# Ranking minibinder variants against RusA from Marichromatium

The binder covered one face of a helix in the crossover junction endodeoxyribonuclease RusA from Marichromatium. A tryptophan sat in the middle of this surface, with arginines and a glutamate around it and a glutamine and an alanine toward the helix's end. The binder, an 87-residue minibinder, met it with helices 3 and 4.

Target sequence (possibly one domain of the protein): MLLPYPPSANRMWRHVRGRVVPSADAERWQREAAWRAQAAGVRSTSSDVAVALVLHPRLTAKGRPSRQRLDLDNIIKPTLDALQGTAYDNDRQVVRIGAEVGEGLPGGGLTVRIEVR

Starting binder sequence: SKIMLIKKTLRLVRKLARKLKKAGFKGYKKYGNILMYLLKDPEKLTEESLQMIINILEYGIKNKKKVHDKDMKKLVKIVKEIVEKDN

Here is the predicted structure of the unmutated complex.
């Protein structure tokens, strides 16, 4: 399934009373991810799962992939959090996670693939 | 069959609008009208696209959490994207 481009690392988290919590932008993005997973027919399972991520950079004005892109490690946790309660109840069910940079898209994006094992 | 998926899709739009009305959601008529407009030519949709729309409508109907306007905006956005992809 294709998700919108994730928020930047600076806009992903807020620090509240000594805790780190998702920002308003991250919560909106995570809610949209849940709705898109439901549309794609993703159903919660007690089985182990494999998760694969492909980050699509935004395009520049000349149509080339922007080098100003999110770091892969910064998008893993927010994406796994967004899938909790939709694809699985416990993140211990995730037995494989992969992330890579793919082709650029207008407006960028994040492709998420979930495989039940 | 595709005809059955079309009938189910349109039935679910009406069911979602009724659920929103019963829940006191002021925008129930607006979003019902938007969804019916987006689905005005359902024969142009693939069976896969109809099934995706059915899935998200069923989720909106069965979701026990209070439905906010922002949830309906996301639902409508996604349905619009599915429809535009096939048209």
């Amino acid at each position: 399934m294709l998700l919108p481009y994730p928020p930047s690392a600076n806009r992903m988290w807020r620090h509240v009373r000594g805790r780190v919590v998702p920002s308003a932008d991250a919560e909106r993005w995570q809610r949209e991810a849940a709705w898109r997973a439901q549309a794609a027919g993703v159903r919660s399972t007690s089985s182990d799962v494999a998760v694969a991520l492909v980050l699509h950079p935004r395009l520049t004005a000349k149509g080339r992939p922007s080098r100003q892109r999110l770091d892969l490690d910064n998008i893993i946790k927010p994406t796994l959090d967004a899938l909790q309660g939709t694809a699985y109840d416990n993140d211990r069910q995730v037995v494989r996670i992969g992330a890579e940079v793919g082709e650029g898209l207008p407006g960028g994006g994040l492709t998420v693939r979930i495989e039940v094992r | 069959s595709k005809i059955m998926l079309i009938k189910k899709t349109l039935r679910l739009v009406r069911k979602l609008a009724r659920k929103l009305k019963k829940a006191g959601f002021k925008g129930y008529k607006k979003y019902g009208n938007i969804l019916m407009y987006l689905l005005k030519d359902p024969e142009k949709l693939t069976e896969e696209s109809l099934q995706m729309i059915i899935n998200i409508l069923e989720y909106g109907i069965k979701n026990k959490k209070k439905v906010h306007d922002k949830d309906m905006k996301k639902l409508v956005k996604i349905v619009k994207e599915i429809v535009e992809k096939d048209n």

All structures and binding effects here were computed rather than measured, and they may be mistaken. Each variant was made from, and compared with, the incumbent, meaning the best design up to that point. Edited residues always belong to the binder.

## 1. Ile78→Tyr

Ile78, on helix 4, rested against the target's Trp35 and Arg36. Carrying Ile78→Tyr, the binder formed a far weaker predicted interaction than the starting design, which remained the incumbent. The variant could not be placed reliably on the target. A plausible reading is that a large, rigid ring did not fit where isoleucine had.

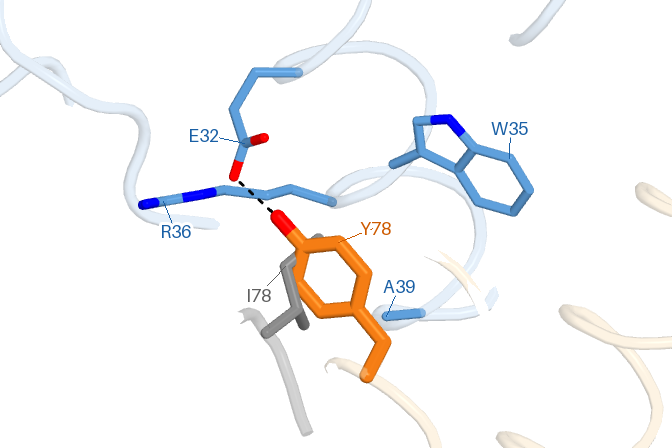
Ile78→Tyr, with the old side chain in gray, the new one in orange, and target residues Glu32, Trp35, Arg36 and Ala39 in blue. These views use one predicted model apiece and draw its polar contacts as dashes; the discussion ignores those that don't recur across predictions.

## 2. Glu81→Asp

Glu81, further along helix 4, formed a salt bridge with the target's Arg36. Once Glu81→Asp was in place, the binder was predicted to hold the target more loosely, and the edit was dropped. No dependable bound structure emerged. Aspartate keeps the charge but is one methylene shorter, so it may have lacked the reach for a good bridge.

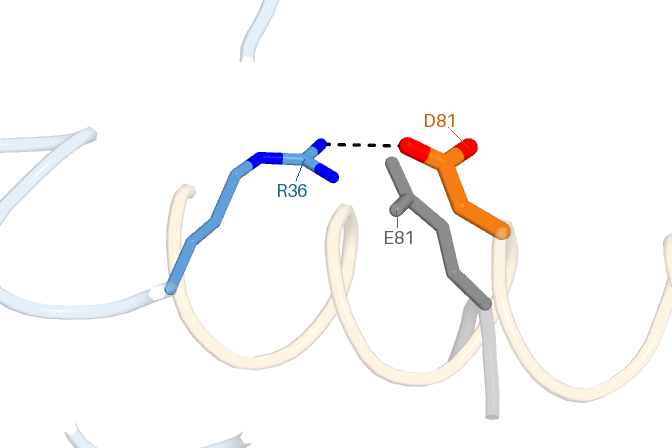
Glu81→Asp beside the target's Arg36.

## 3. Leu75→Met

Leu75, on helix 4, lay against the target's Trp35. Leu75→Met appeared to have little effect on predicted binding, so leucine stayed. Methionine touched the same ring, suggesting that either hydrophobic side chain could serve. Elsewhere, the binder's Asp71 gained a hydrogen bond to Trp35, while its Met52 lost contact with the target's Ala39.

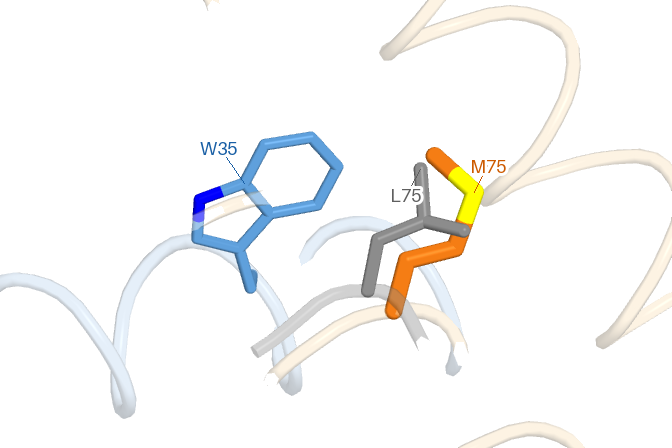
Leu75→Met beside the target's Trp35.

## 4. Glu81→Gln

This edit put a neutral amide in place of the acid that paired with the target's Arg36. With Glu81→Gln, the modelled interaction was weaker than the incumbent's, and glutamate was retained. The binding geometry was uncertain. Since glutamine preserves length and aspartate preserves charge, the two results together suggested that this position needed both.

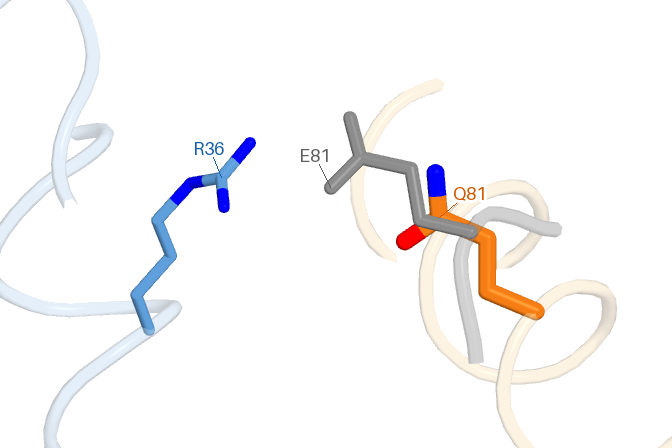
Glu81→Gln with the target's Arg36.

## 5. Tyr59→Leu

Tyr59, on helix 3, leaned on the target's Trp35 and Gln38. Once Tyr59→Leu was introduced, computed binding loosened, and the edit was rejected. There was no trustworthy complex to inspect. Leucine is hydrophobic, but it probably could not span both target residues as the broad aromatic ring had.

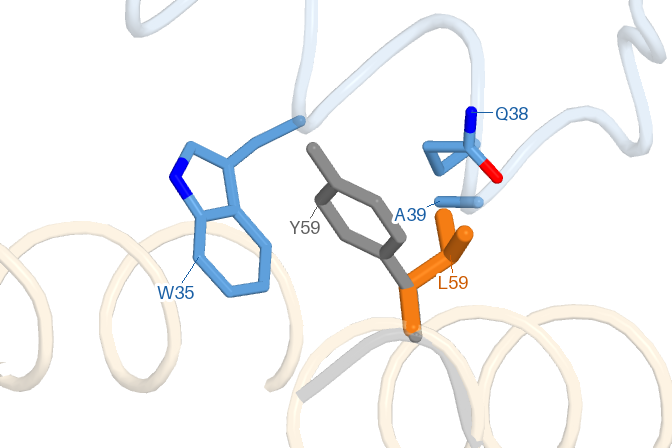
Tyr59→Leu, overlaid on the earlier design's pose, with target residues Trp35, Gln38 and Ala39.

## 6. Lys70→Arg

Lys70, on helix 4, held its positive charge close to the target's Arg31. Lys70→Arg appeared to leave predicted binding about where it was, and the incumbent stood. The new arginine also sat near Arg31, so any repulsion between the like charges presumably persisted.

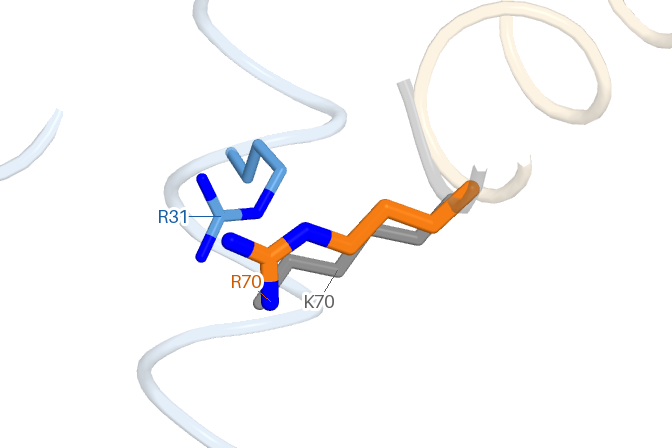
Lys70→Arg near the target's Arg31.

## 7. Lys70→Glu

This edit reversed the charge of the same lysine next to the target's Arg31. Carrying Lys70→Glu, the binder formed a stronger predicted interaction, and this variant became the incumbent. Glu70 made a salt bridge with Arg31 and lay against the target's Arg28. The likely benefit was electrostatic, as an arginine-rich patch now faced an acid instead of another positive charge.

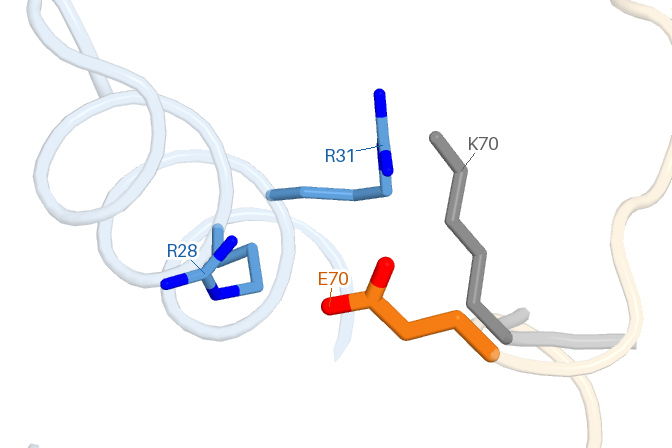
Lys70→Glu with target residues Arg28 and Arg31.

## 8. Asp71→Phe

In the new incumbent, Asp71 on helix 4 formed a salt bridge with the target's Arg31, and both touched and hydrogen-bonded to its Trp35. Once Asp71→Phe was made, the binder was predicted to bind far more loosely, so aspartate stayed. No convincing placement was obtained. Phenylalanine can supply neither polar interaction, and its bulk may have added to the cost.

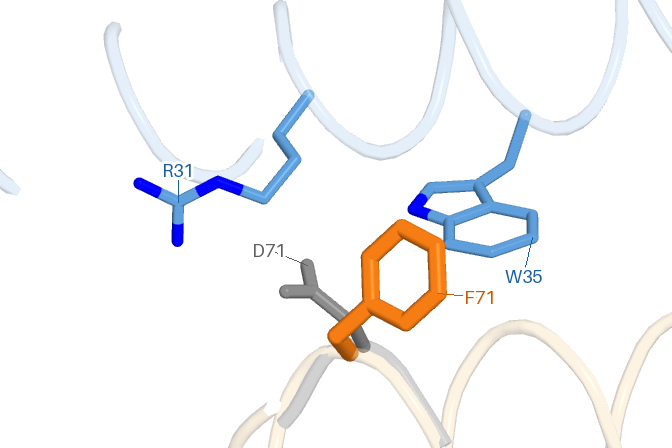
Asp71→Phe, superimposed on the earlier design's pose, with target residues Arg31 and Trp35.

## 9. Tyr59→Gln

Here a flexible polar side chain replaced the ring that covered the target's Trp35 and Gln38. Tyr59→Gln appeared to impair predicted binding severely and was discarded. The variant's position on the target was unresolved. Glutamine gives up hydrophobic surface as well as the ring's shape, which might explain why it cost more than leucine had.

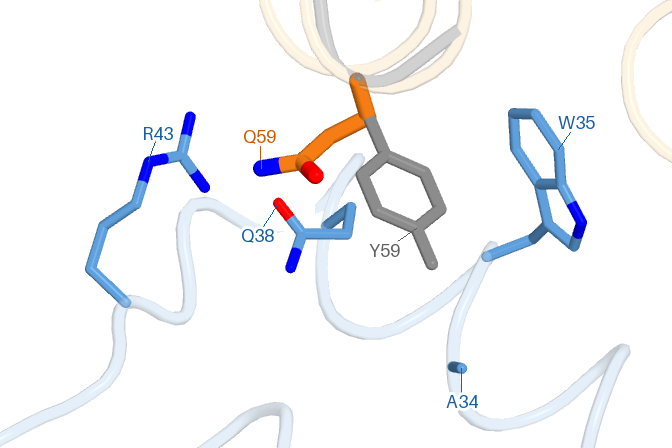
Tyr59→Gln, laid over the earlier design's pose, with target residues Ala34, Trp35, Gln38 and Arg43.

## 10. Lys74→Ile

Lys74, on helix 4, lay across the target's Arg31, Glu32 and Trp35. With Lys74→Ile, the computed interaction was far stronger than the incumbent's, and the design carrying Lys70→Glu + Lys74→Ile took over.

Ile74 touched the same target residues. New packing also appeared between the binder's Ile56 and the target's Gln38, and between the binder's Glu70 and Arg31. Although charged groups ringed this site, an indole and the carbon stems of arginine and glutamate offer a largely nonpolar surface. Isoleucine probably suited that surface better, while also removing a positive charge from Arg31's neighborhood.

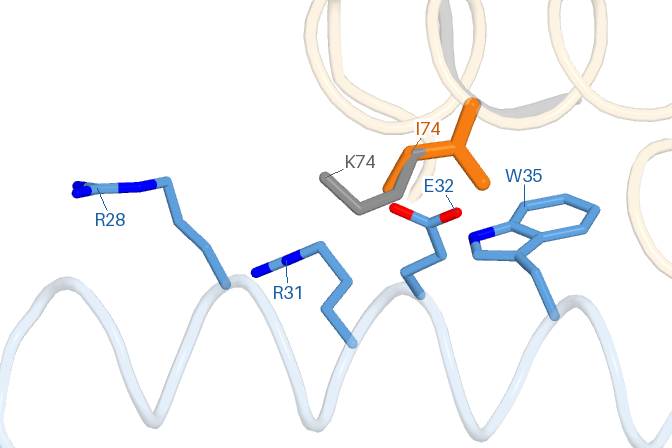
Lys74→Ile among target residues Arg28, Arg31, Glu32 and Trp35.

## 11. His68→Asp

His68, in the loop before helix 4, only grazed the target's Arg31. Once His68→Asp was in place, the binder was predicted to bind much as before, and the edit was not kept. Asp68 did form a salt bridge with Arg31, and the binder's Val67 reached the target's Trp35. Arg31 was already paired with the binder's Glu70 and Asp71, so another acid may have had little to add.

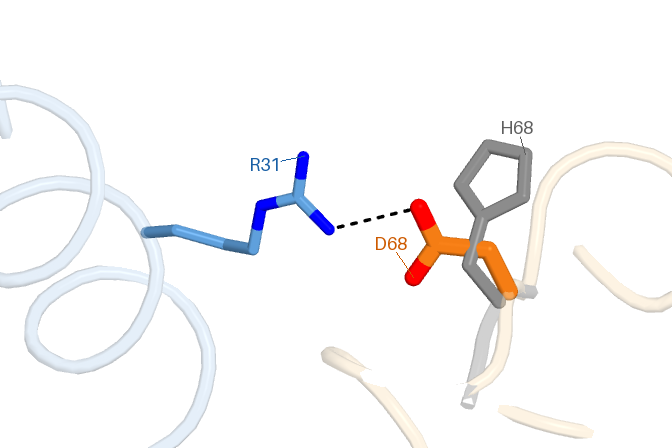
His68→Asp near the target's Arg31.

## 12. Lys19→Ile

Lys19, on helix 1, had no persistent contact with the target. Lys19→Ile appeared to make no real difference to modelled binding and was left out. Isoleucine did not engage the target either, which probably explains why the substitution that mattered at position 74 did so little here.

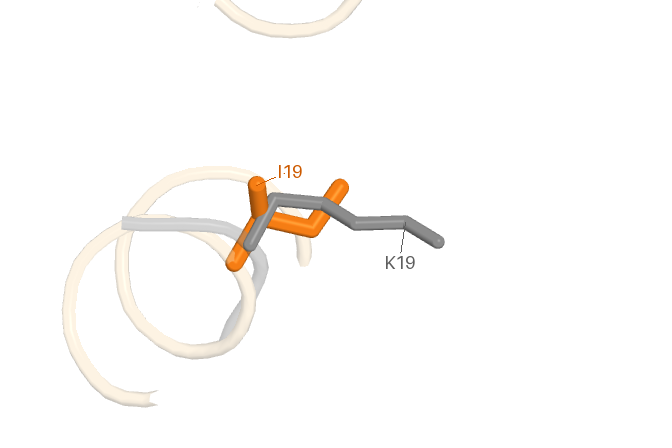
Lys19→Ile, with no target residue near enough to be drawn.

## 13. Glu70→Asp

Glu70 lay against the target's Arg28 and Arg31 and formed a salt bridge with the latter. Carrying Glu70→Asp, the binder roughly matched the incumbent's predicted interaction, and glutamate stayed. Asp70 merely brushed Arg31. That so much contact could go at so little cost suggested that the sign of the charge mattered more here than a particular bridge.

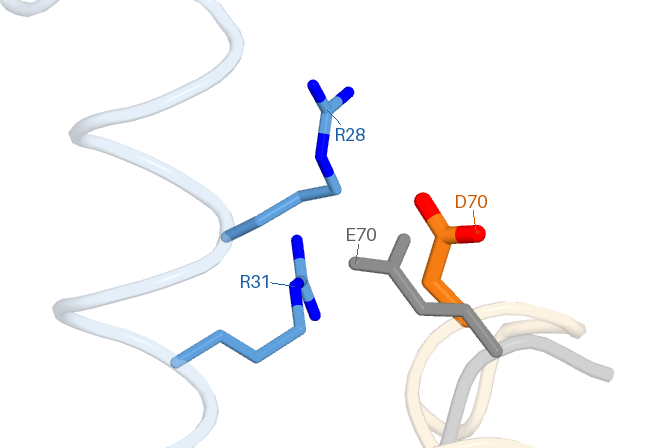
Glu70→Asp with target residues Arg28 and Arg31.

## 14. Asp71→Tyr

Asp71 sat against the target's Arg31 and Trp35, with a salt bridge to the first and a hydrogen bond to the second. Once Asp71→Tyr was introduced, predicted binding became far looser, and the edit was rejected. Tyr71 still touched both residues but made neither polar interaction. The binder's Ile56 also lost its packing with the target's Gln38, as did Glu70 with Arg31. As with phenylalanine, an aromatic ring seemed a poor substitute for a small, well-placed carboxylate.

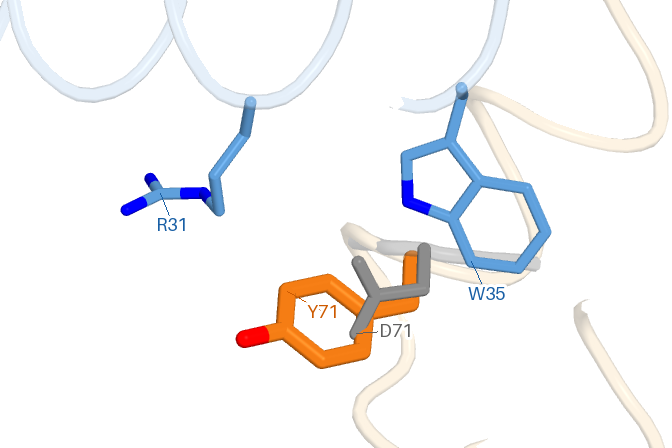
Asp71→Tyr with target residues Arg31 and Trp35.

## 15. Gly60→Ile

Gly60, on helix 3, made only glancing contact with the target's Trp35. Gly60→Ile appeared to weaken computed binding greatly, so glycine remained. Ile60 pressed against Trp35, but the binder's Asp71 lost its hydrogen bond to that ring. The binder's Ile56 and Glu70 also stopped packing against the target's Gln38 and Arg31, respectively. The added side chain probably acted as a wedge, buying one contact at the expense of the surrounding fit.

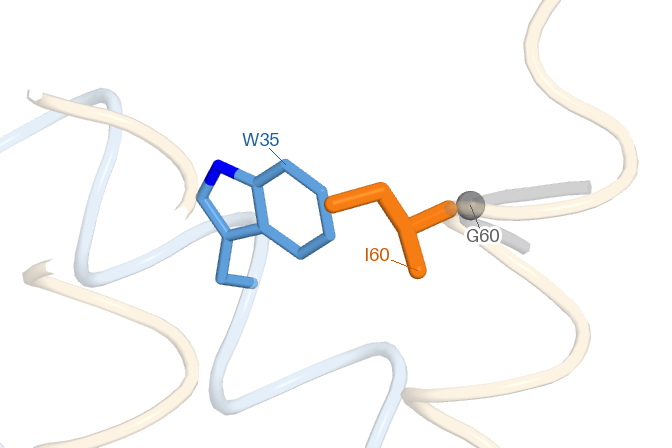
Gly60→Ile beside the target's Trp35.

## 16. Gly32→Tyr

The binder's Gly32, on helix 2, made no lasting contact with the target. With Gly32→Tyr, the predicted interaction was about equal to the incumbent's, and the edit was set aside. Tyrosine likewise found no steady partner. The binder's Met52 and Ile56 lost their respective contacts with the target's Ala39 and Gln38, hinting that those contacts contributed little.

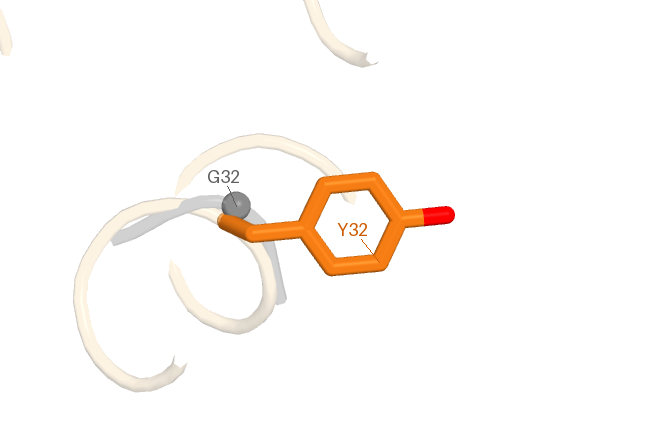
Gly32→Tyr on the binder, with no target residue within drawing range.

## 17. Asn33→Arg

Asn33, also on helix 2, had no consistent partner on the target. Once Asn33→Arg was made, the binder was expected to bind about as before, and the incumbent held. Arginine made no stable contact either, so its charge was probably too far from the target's arginines to matter.

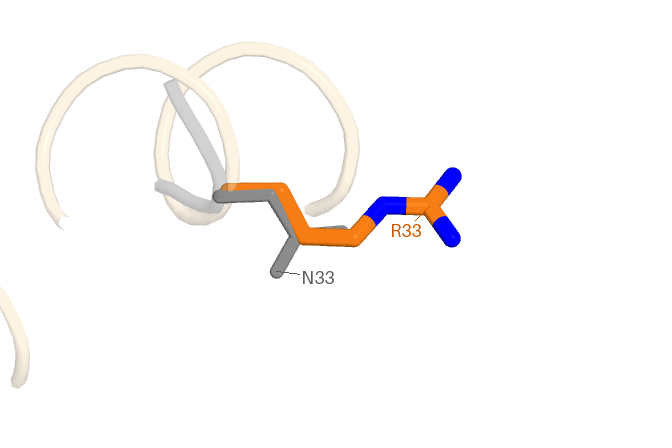
Asn33→Arg, with no target residue close enough to show.

## 18. Ile56→Ala

Ile56, on helix 3, contacted the target's Trp35, Gln38 and Ala39. Ile56→Ala appeared to improve predicted binding, and it joined Lys70→Glu + Lys74→Ile in a new incumbent.

Ala56 touched only Ala39, and the binder's Met52 lost its contact with that residue. Meanwhile, the binder's Met72 came to rest on Trp35. Trimming the branched side chain may have let the two binder helices settle more comfortably around the tryptophan. A residue with many contacts can still be too large for its place.

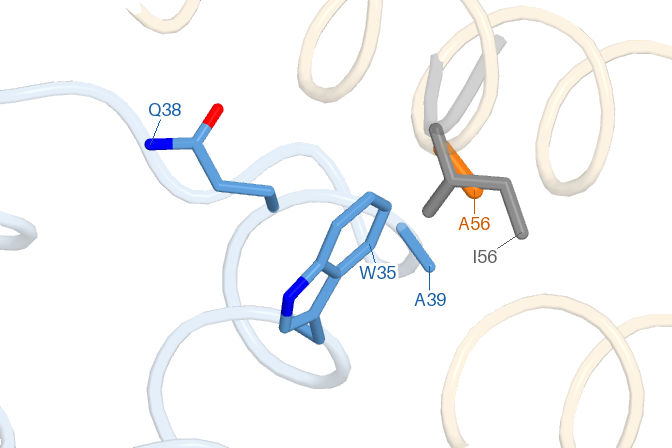
Ile56→Ala with target residues Trp35, Gln38 and Ala39.

## 19. Glu70→Asp

In the incumbent containing Ala56, Glu70 rested against the target's Arg28 and Arg31. Carrying Glu70→Asp in this background, the binder formed a modelled interaction about as strong as the incumbent's, so glutamate was retained. Asp70 kept only the Arg28 contact. This again suggested that either acid would serve, unlike at position 81, where length seemed to count.

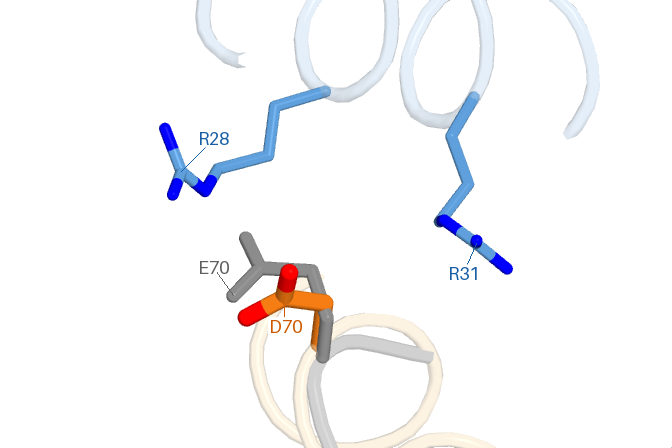
Glu70→Asp beside the target's Arg28 and Arg31.

## The best design and what the predictions favored

The best design carried Ile56→Ala + Lys70→Glu + Lys74→Ile. Its predicted binding was far better than the starting design's, and its interface was modelled with confidence.

Final binder sequence: SKIMLIKKTLRLVRKLARKLKKAGFKGYKKYGNILMYLLKDPEKLTEESLQMIINALEYGIKNKKKVHDEDMKILVKIVKEIVEKDN

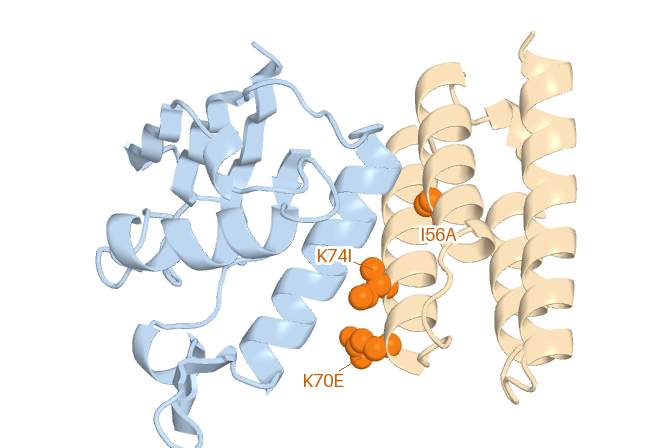
The whole final complex, with the target in pale blue, the binder in pale orange, and side chains that differ from the start as orange spheres.

The predictions favored a close, mostly hydrophobic fit around the target's Trp35, supplied by the binder's Tyr59, Met72, Ile74, Leu75 and Ile78. Among the residues tried, that meant an aromatic ring at 59, isoleucine at 74 and 78, and leucine or methionine at 75. Small residues were preferred at 56 and 60, apparently to leave room. Ala56 met the target's Ala39, and the binder's Asn55, which was never varied, hydrogen-bonded to that residue's backbone.

Around this core, the predictions favored acids facing the target's arginines. The binder's Asp71 tied Arg31 and Trp35 together, its Glu81 seemed to need both charge and length to engage Arg36, and position 70 accepted either acid near Arg28 and Arg31. The binder's Lys77 formed a salt bridge with the target's Glu32 while lying near Arg36, and its net value went untested.

The features to avoid, on these predictions, were a positive charge at 70 or 74, aromatic rings at 71 or 78, bulky branched side chains at 56 or 60, loss of the ring at 59, and a shorter or neutral residue at 81. An extra acid at 68 and edits away from the interface on helices 1 and 2 brought no clear predicted gain.